A methionine at the very tip of the target chain marks this site, beside a largely hydrophobic patch of helices and loops. The target is an HTH-type FeoC domain-containing transcriptional regulator from Ignatzschineria, or possibly one domain of it, and the binder is a nanobody. All structures and binding outcomes here are computed, not measured.

Target sequence: MILIKLKAYVDREKEVPLGRLAHHFQMPEDLIANMMEHWVQKGLIQKQTSQCGQLDASLCGGCTSNCHTMAAPKATQTTVIYQAVEK

Starting nanobody: QVQLVESGGGLVQAGGSLRLSCTASGRTSSIYFAAWFRQAPGKERDRVSAILLDYGITWYHDSVKGRFTISRDNAKNTVYLQMNSLKPEDTAVYYCAARTDPDSDNPWDFDYWGQGTQVTVSS

A model of the two together, with the target as the first chain:
Amino acid sequence: MILIKLKAYVDREKEVPLGRLAHHFQMPEDLIANMMEHWVQKGLIQKQTSQCGQLDASLCGGCTSNCHTMAAPKATQTTVIYQAVEK
Amino acid sequence: QVQLVESGGGLVQAGGSLRLSCTASGRTSSIYFAAWFRQAPGKERDRVSAILLDYGITWYHDSVKGRFTISRDNAKNTVYLQMNSLKPEDTAVYYCAARTDPDSDNPWDFDYWGQGTQVTVSS
Repeated sequence: MILIKLKAYVDREKEVPLGRLAHHFQMPEDLIANMMEHWVQKGLIQKQTSQCGQLDASLCGGCTSNCHTMAAPKATQTTVIYQAVEK
Repeated sequence: QVQLVESGGGLVQAGGSLRLSCTASGRTSSIYFAAWFRQAPGKERDRVSAILLDYGITWYHDSVKGRFTISRDNAKNTVYLQMNSLKPEDTAVYYCAARTDPDSDNPWDFDYWGQGTQVTVSS
């Protein structure tokens, strides 16, 4: 089942951007995000939101586009990253 | 086997509303994912909305977000599509689809399809 496959993939990869999940499973990003919220609400996957374009380069380590753009005041991109819960 | 029957289609003025129903019969307990598709004349079949039945997780195509609502009644084995603020470009045959195979590699590979119900939106 897709919910189980999503969790297994994130657990294996440890840290996965939403875009990579959507590409790997060949599904729209918003559908993937809705399904991943199931695991986030259970505390079994952590969700992090980062913004690129106005952040310094060290905070955009997982986002390679536009992180070096200095004068992009309206180019705010929200990147969702899912992380395996370590125990 | 699963059989799907759509209903609720018809003719409606732009800005109007319709509610489509998809009722399943047969081995319905194996259905875990249901969807609505639509196909206008001369066009490819498009995805409209989907729902994971046991979890209530929904999805909408951007062209229908805010106007259409998918829902379910598991006791009646029925999935609904509430269509509000209808536009002439919503005119199409609407199909219900259901998936029972949890191990398919293609999540949009649906096992069962209804015959379709016509929705016509006049300007």

Numbering is sequential along each chain, not an antibody scheme. Initially, the nanobody's CDR2 covers target L3, L31, N34 and M35, while CDR3 reaches target M1, K5, M27 and P28. Each round alters the parent sequence, the best design so far.

## Round 1

T58Y+D103E changes CDR2 and CDR3 residues whose backbones hydrogen-bond to target N34 and K5, respectively. Predicted binding is essentially unchanged, and the parent sequence stays. Y58 keeps its bond, plausibly because that needs no particular side chain, while E103 only grazes K5.

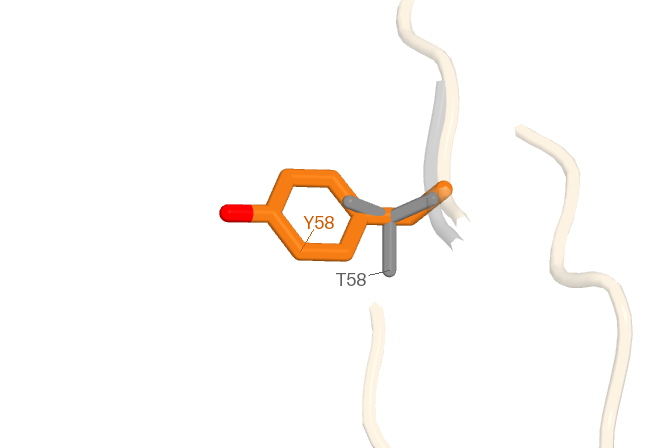
T58Y, with the old side chain gray and the new orange; target residues, blue in close-ups, are too distant to appear here. In every panel, a dashed line is a polar contact in that particular model; the description keeps to bonds found in a majority of the models.

## Round 2

Y32K+W108Y replaces a CDR1 tyrosine touching target M1 and a CDR3 tryptophan covering target M27, P28 and L31. The pair is predicted to impair binding and is dropped. The complex cannot be modelled reliably, so contacts offer no explanation.

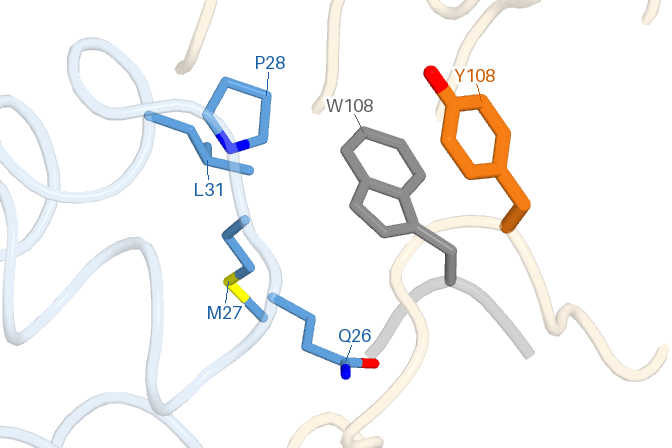
W108Y beside target Q26, M27, P28 and L31.

## Round 3

Y55H+I57Y alters CDR2, where Y55 meets target M1, L3 and H38, and I57 meets target L3, N34 and M35. Predicted binding is weaker, so neither is kept. No dependable structure emerges, though more polar side chains may suit this greasy patch poorly.

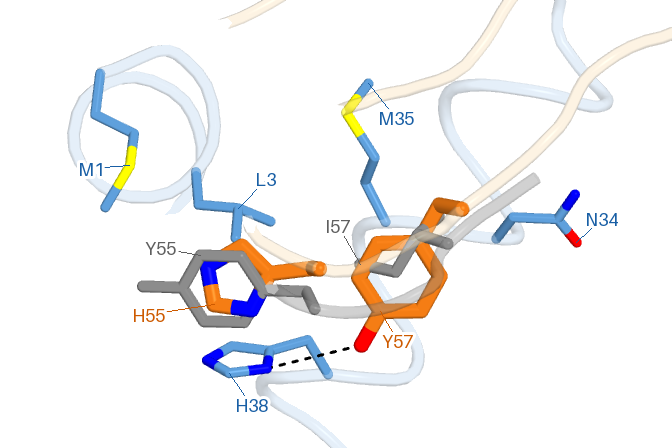
Y55H+I57Y with target M1, L3, N34, M35 and H38.

## Round 4

R99H+N106Y changes CDR3 residues that lack lasting target contacts. Together they are predicted to improve binding, and both enter the parent sequence. Y106 rests against target Q26, while H99 still makes no stable contact. Binder L52 gains target I2, and binder S104 loses its bond to target K5. The ring may extend the interface, but its contribution is not isolated.

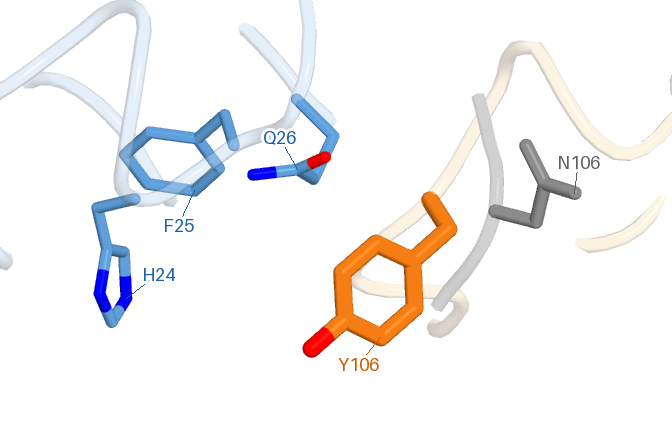
N106Y near target H24, F25 and Q26.

## Round 5

In D54Q+I57H, CDR2's D54 has no regular partner, while I57 lies against target N34 and M35. The pair is computed to be strongly unfavorable and is discarded. The binder's placement is uncertain; polar histidine may be a poor substitute for isoleucine beside methionine.

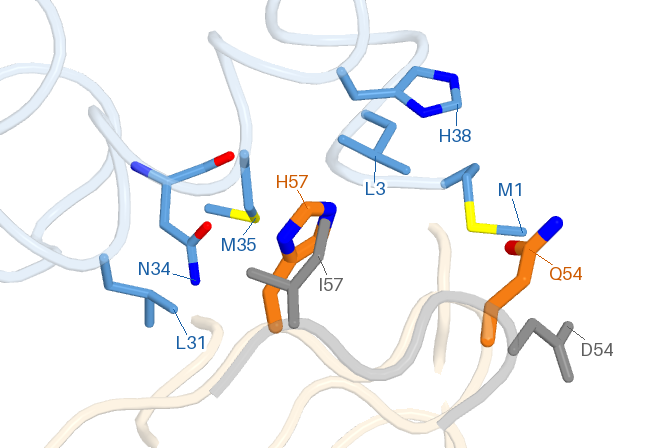
D54Q+I57H with target L3, N34, M35 and their neighbors.

## Round 6

Y106N+P107Y removes the CDR3 ring on target Q26 and replaces the proline touching target I2 and M27. The swap is predicted to be tolerated, without benefit, and is not adopted. N106 disengages, while Y107 keeps the proline's partners and hydrogen-bonds to the I2 backbone. Gain and loss may cancel.

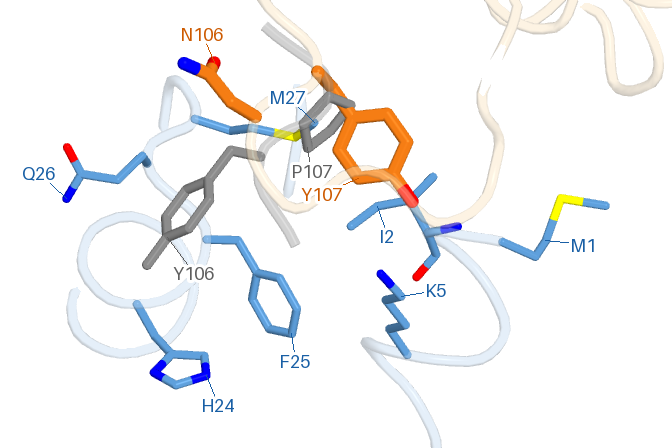
Y106N+P107Y around target I2, Q26 and M27.

## Round 7

S104D+W108Y changes a CDR3 serine brushing target K5 and the tryptophan over target M27, P28 and L31. This is expected to hurt, and the parent sequence stands. D104's backbone bonds to K5, but Y108 only skims target Q26 and P28. The smaller ring probably covers too little hydrophobic surface.

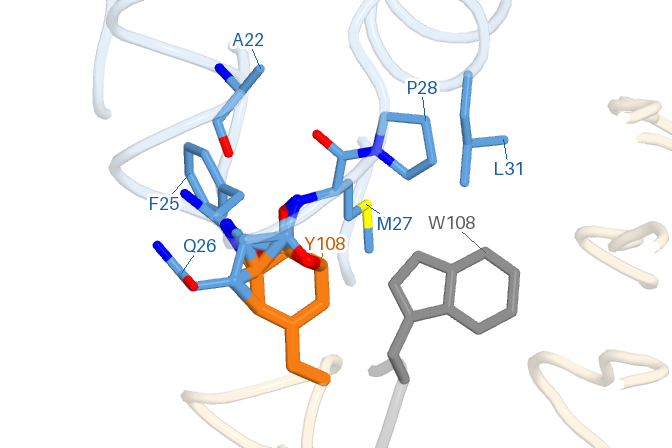
W108Y facing target Q26, M27, P28 and L31.

## Round 8

Y32E+A34M alters CDR1, where Y32 touches target M1 and A34 has no persistent target contact. Predicted binding is much stronger, and both changes carry forward. E32 retains M1 and hydrogen-bonds to the backbone of target I2, while binder F33 now reaches target M27. Glutamate may suit the exposed backbone at the start of a helix; binder M34, still off the interface, could reposition the loop.

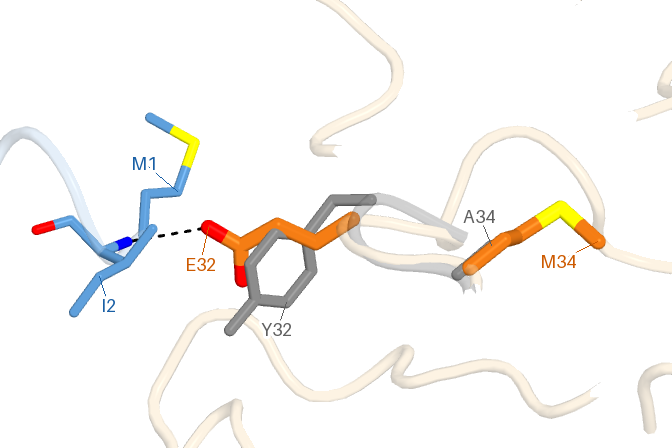
Y32E+A34M near target M1 and I2.

## Round 9

L52Y+S104Y replaces a CDR2 leucine against target I2, L3 and M35, and a CDR3 serine whose backbone bonds to target K5. The pair is predicted to be damaging and is set aside. Both tyrosines retain those partners, so contacts do not explain it; crowding at binder position 52 is possible.

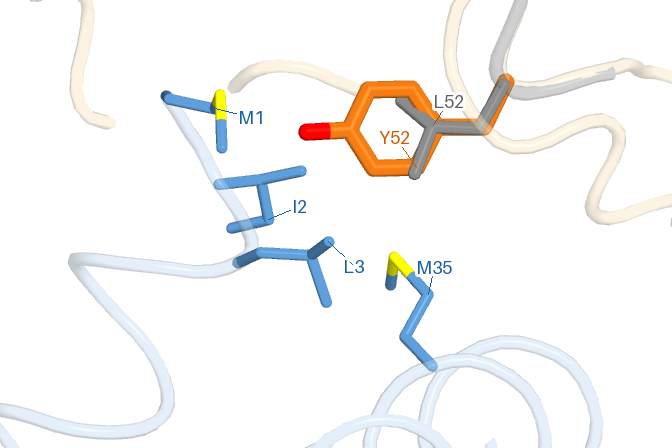
L52Y among target M1, I2, L3 and M35.

## Round 10

P102D+W108F alters CDR3, where P102 bonds backbone to backbone with target M1 and W108 covers target M27, P28 and L31. Predicted binding weakens, and neither is retained. F108 keeps the same partners, but D102's backbone bonds to target K5 instead, and binder D103 loses its K5 bond. A shifted loop or the smaller ring could be responsible.

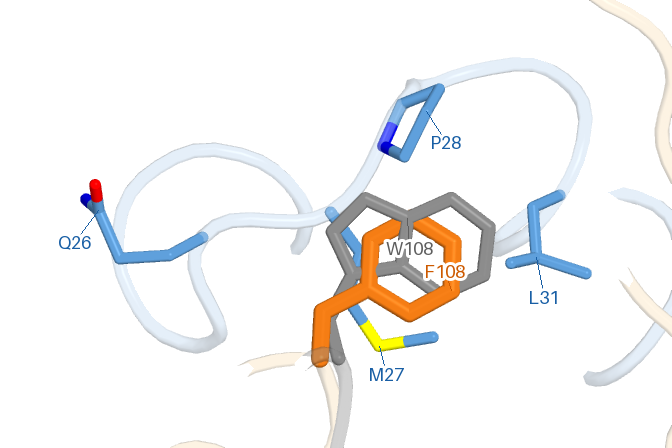
W108F with target Q26, M27, P28 and L31.

## Round 11

Y55F+Y106N changes the CDR2 tyrosine on target L3 and H38 and the CDR3 tyrosine on target Q26. It is expected to hurt greatly and is dropped. F55 holds its contacts and adds target M1, but N106 only brushes target F25 and Q26. Binder F33 loses target M27, and binder P102 its M1 bond, suggesting a wider loosening.

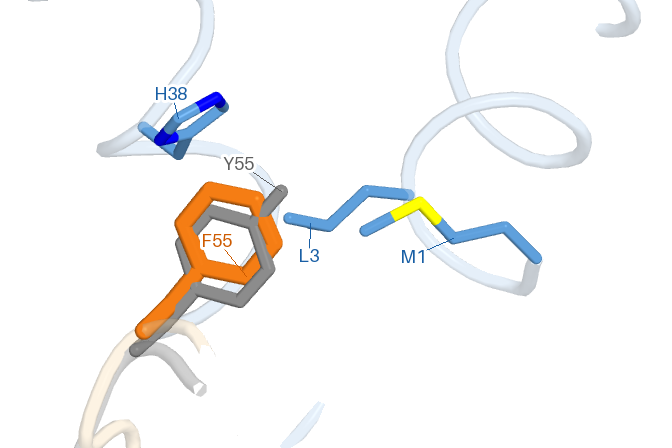
Y55F beside target M1, L3 and H38.

## Round 12

P102K+D109N replaces the CDR3 proline bonded to target M1's backbone and an aspartate without a stable target partner. The combination is predicted to be advantageous and joins the parent sequence. K102 preserves the bond and also lies along M1, while N109 remains unengaged. Binder E32 settles against target I2, and binder Y106 against target F25. Lysine's long, flexible side chain may allow a closer fit, though the pair's altered charge could also matter.

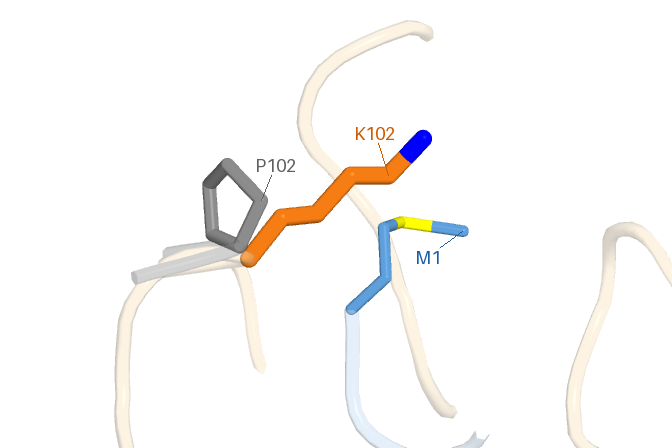
P102K next to target M1.

## Round 13

Y106S+P107L changes the CDR3 ring on target F25 and Q26 and the proline on target I2 and M27. Predicted binding is far weaker, so the parent sequence stays. S106 hydrogen-bonds to the F25 and Q26 backbone and L107 keeps the proline's partners, but binder K102 loses its bond to target M1. The new polar contacts apparently cannot offset lost aromatic packing and a rearranged loop.

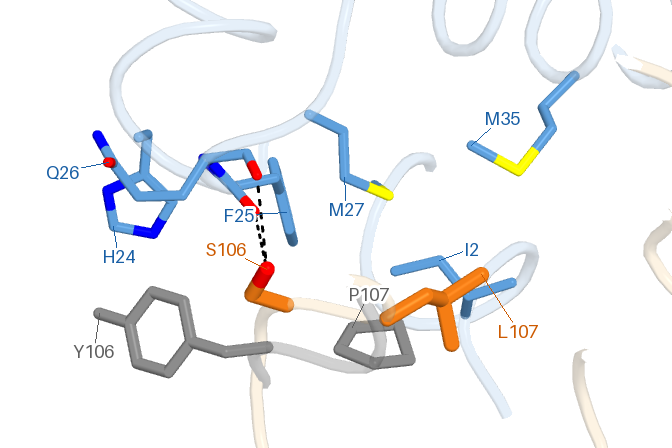
Y106S+P107L around target I2, F25, Q26 and M27.

## Round 14

T58L+D105A replaces the CDR2 threonine whose backbone bonds to target N34 and a CDR3 aspartate salt-bridged to target K5. This is computed to be unfavorable and is not kept. L58 maintains its bond, whereas A105 only grazes target K5 and F25. The missing salt bridge is the likelier cause.

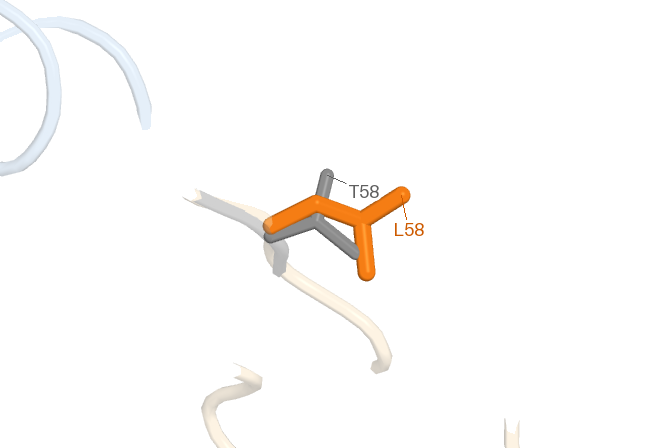
T58L, with no target residue near enough to draw.

## Round 15

E32Y+M34S changes the CDR1 glutamate bonded to target I2's backbone and the nearby binder methionine, which lacks lasting target contact. The pair is predicted to impair binding severely and is discarded. Y32 touches target M1 without the I2 bond, S34 stays off the interface, and binder F33 loses target M27. Either the bond or support for the loop may be what matters.

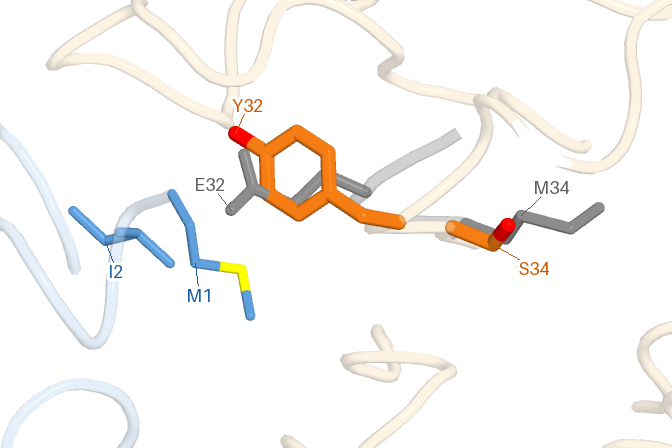
E32Y+M34S near target M1 and I2.

## Round 16

E32I+I57F replaces that same glutamate on target I2 and the CDR2 isoleucine against target L3, N34 and M35. It is predicted to be very damaging, and neither carries forward. I32 disengages. F57 keeps its partners, but binder L52 loses L3 and M35, and binder T58 its N34 bond, suggesting that the ring displaces its neighbors.

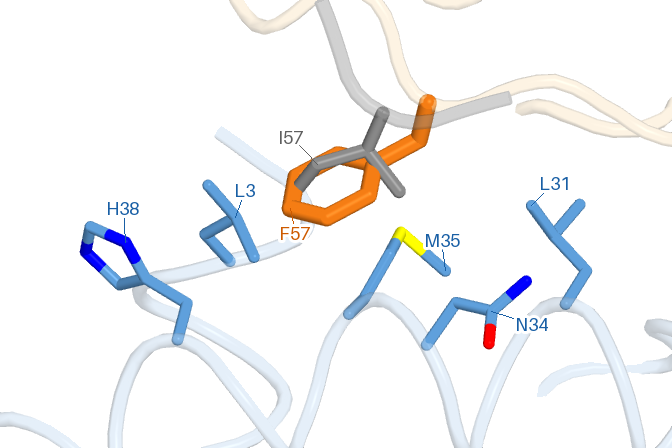
I57F among target L3, L31, N34, M35 and H38.

## Round 17

E32Y+K102Y changes the CDR1 and CDR3 residues bonded to the backbone of target I2 and M1, respectively. Predicted binding is weaker, and the parent sequence holds. Y102 preserves the lysine's contacts, while Y32 trades I2 for M1, so the lost glutamate bond seems the likelier explanation.

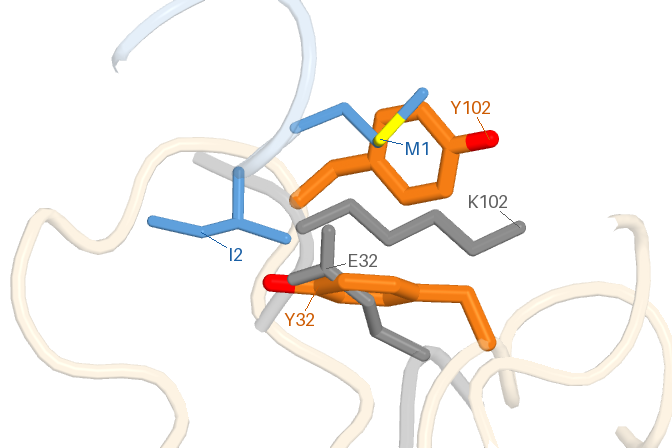
E32Y+K102Y beside target M1 and I2.

## What the predictions favor

The best design comes from round 12 and carries Y32E+A34M+R99H+P102K+N106Y+D109N. Its predicted binding is much stronger than the starting nanobody's, and its interface is modelled with confidence.

Final nanobody: QVQLVESGGGLVQAGGSLRLSCTASGRTSSIEFMAWFRQAPGKERDRVSAILLDYGITWYHDSVKGRFTISRDNAKNTVYLQMNSLKPEDTAVYYCAAHTDKDSDYPWNFDYWGQGTQVTVSS

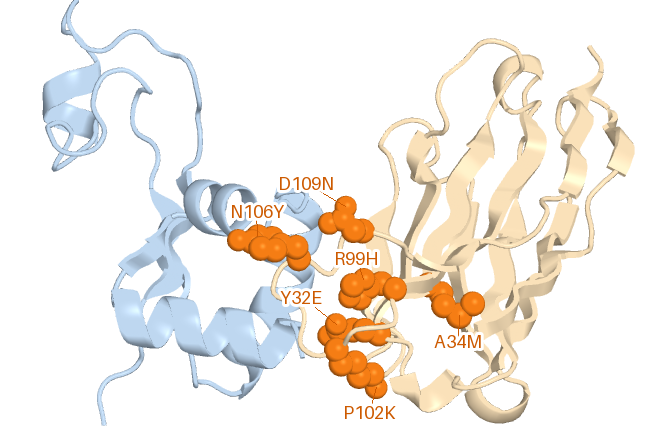
The final complex, with the target pale blue, the binder pale orange and side chains that differ from the start as orange spheres.

Because changes come in pairs, individual preferences are inferences. The predictions favor a binder that grips the target's N-terminal backbone, with glutamate at 32 bonding to I2 and the backbone at 102 bonding to M1. They favor aliphatic L52 and I57, flanked by Y55, over target L3 and M35. Aromatic F33, W59 and W108 cover the patch formed by target M27, P28 and L31, and binder Y106 extends onto target F25 and Q26. Opposite charges complete the interface, with binder D105 meeting target K5 and framework K65 meeting target D30.

The predictions argue against rings at binder positions 52 and 57, smaller rings at 108, and removing the acids at 32 or 105. Both replacements of Y55 occur in unfavorable pairs, and losing Y106 is predicted to be tolerated only alongside a new tyrosine at 107.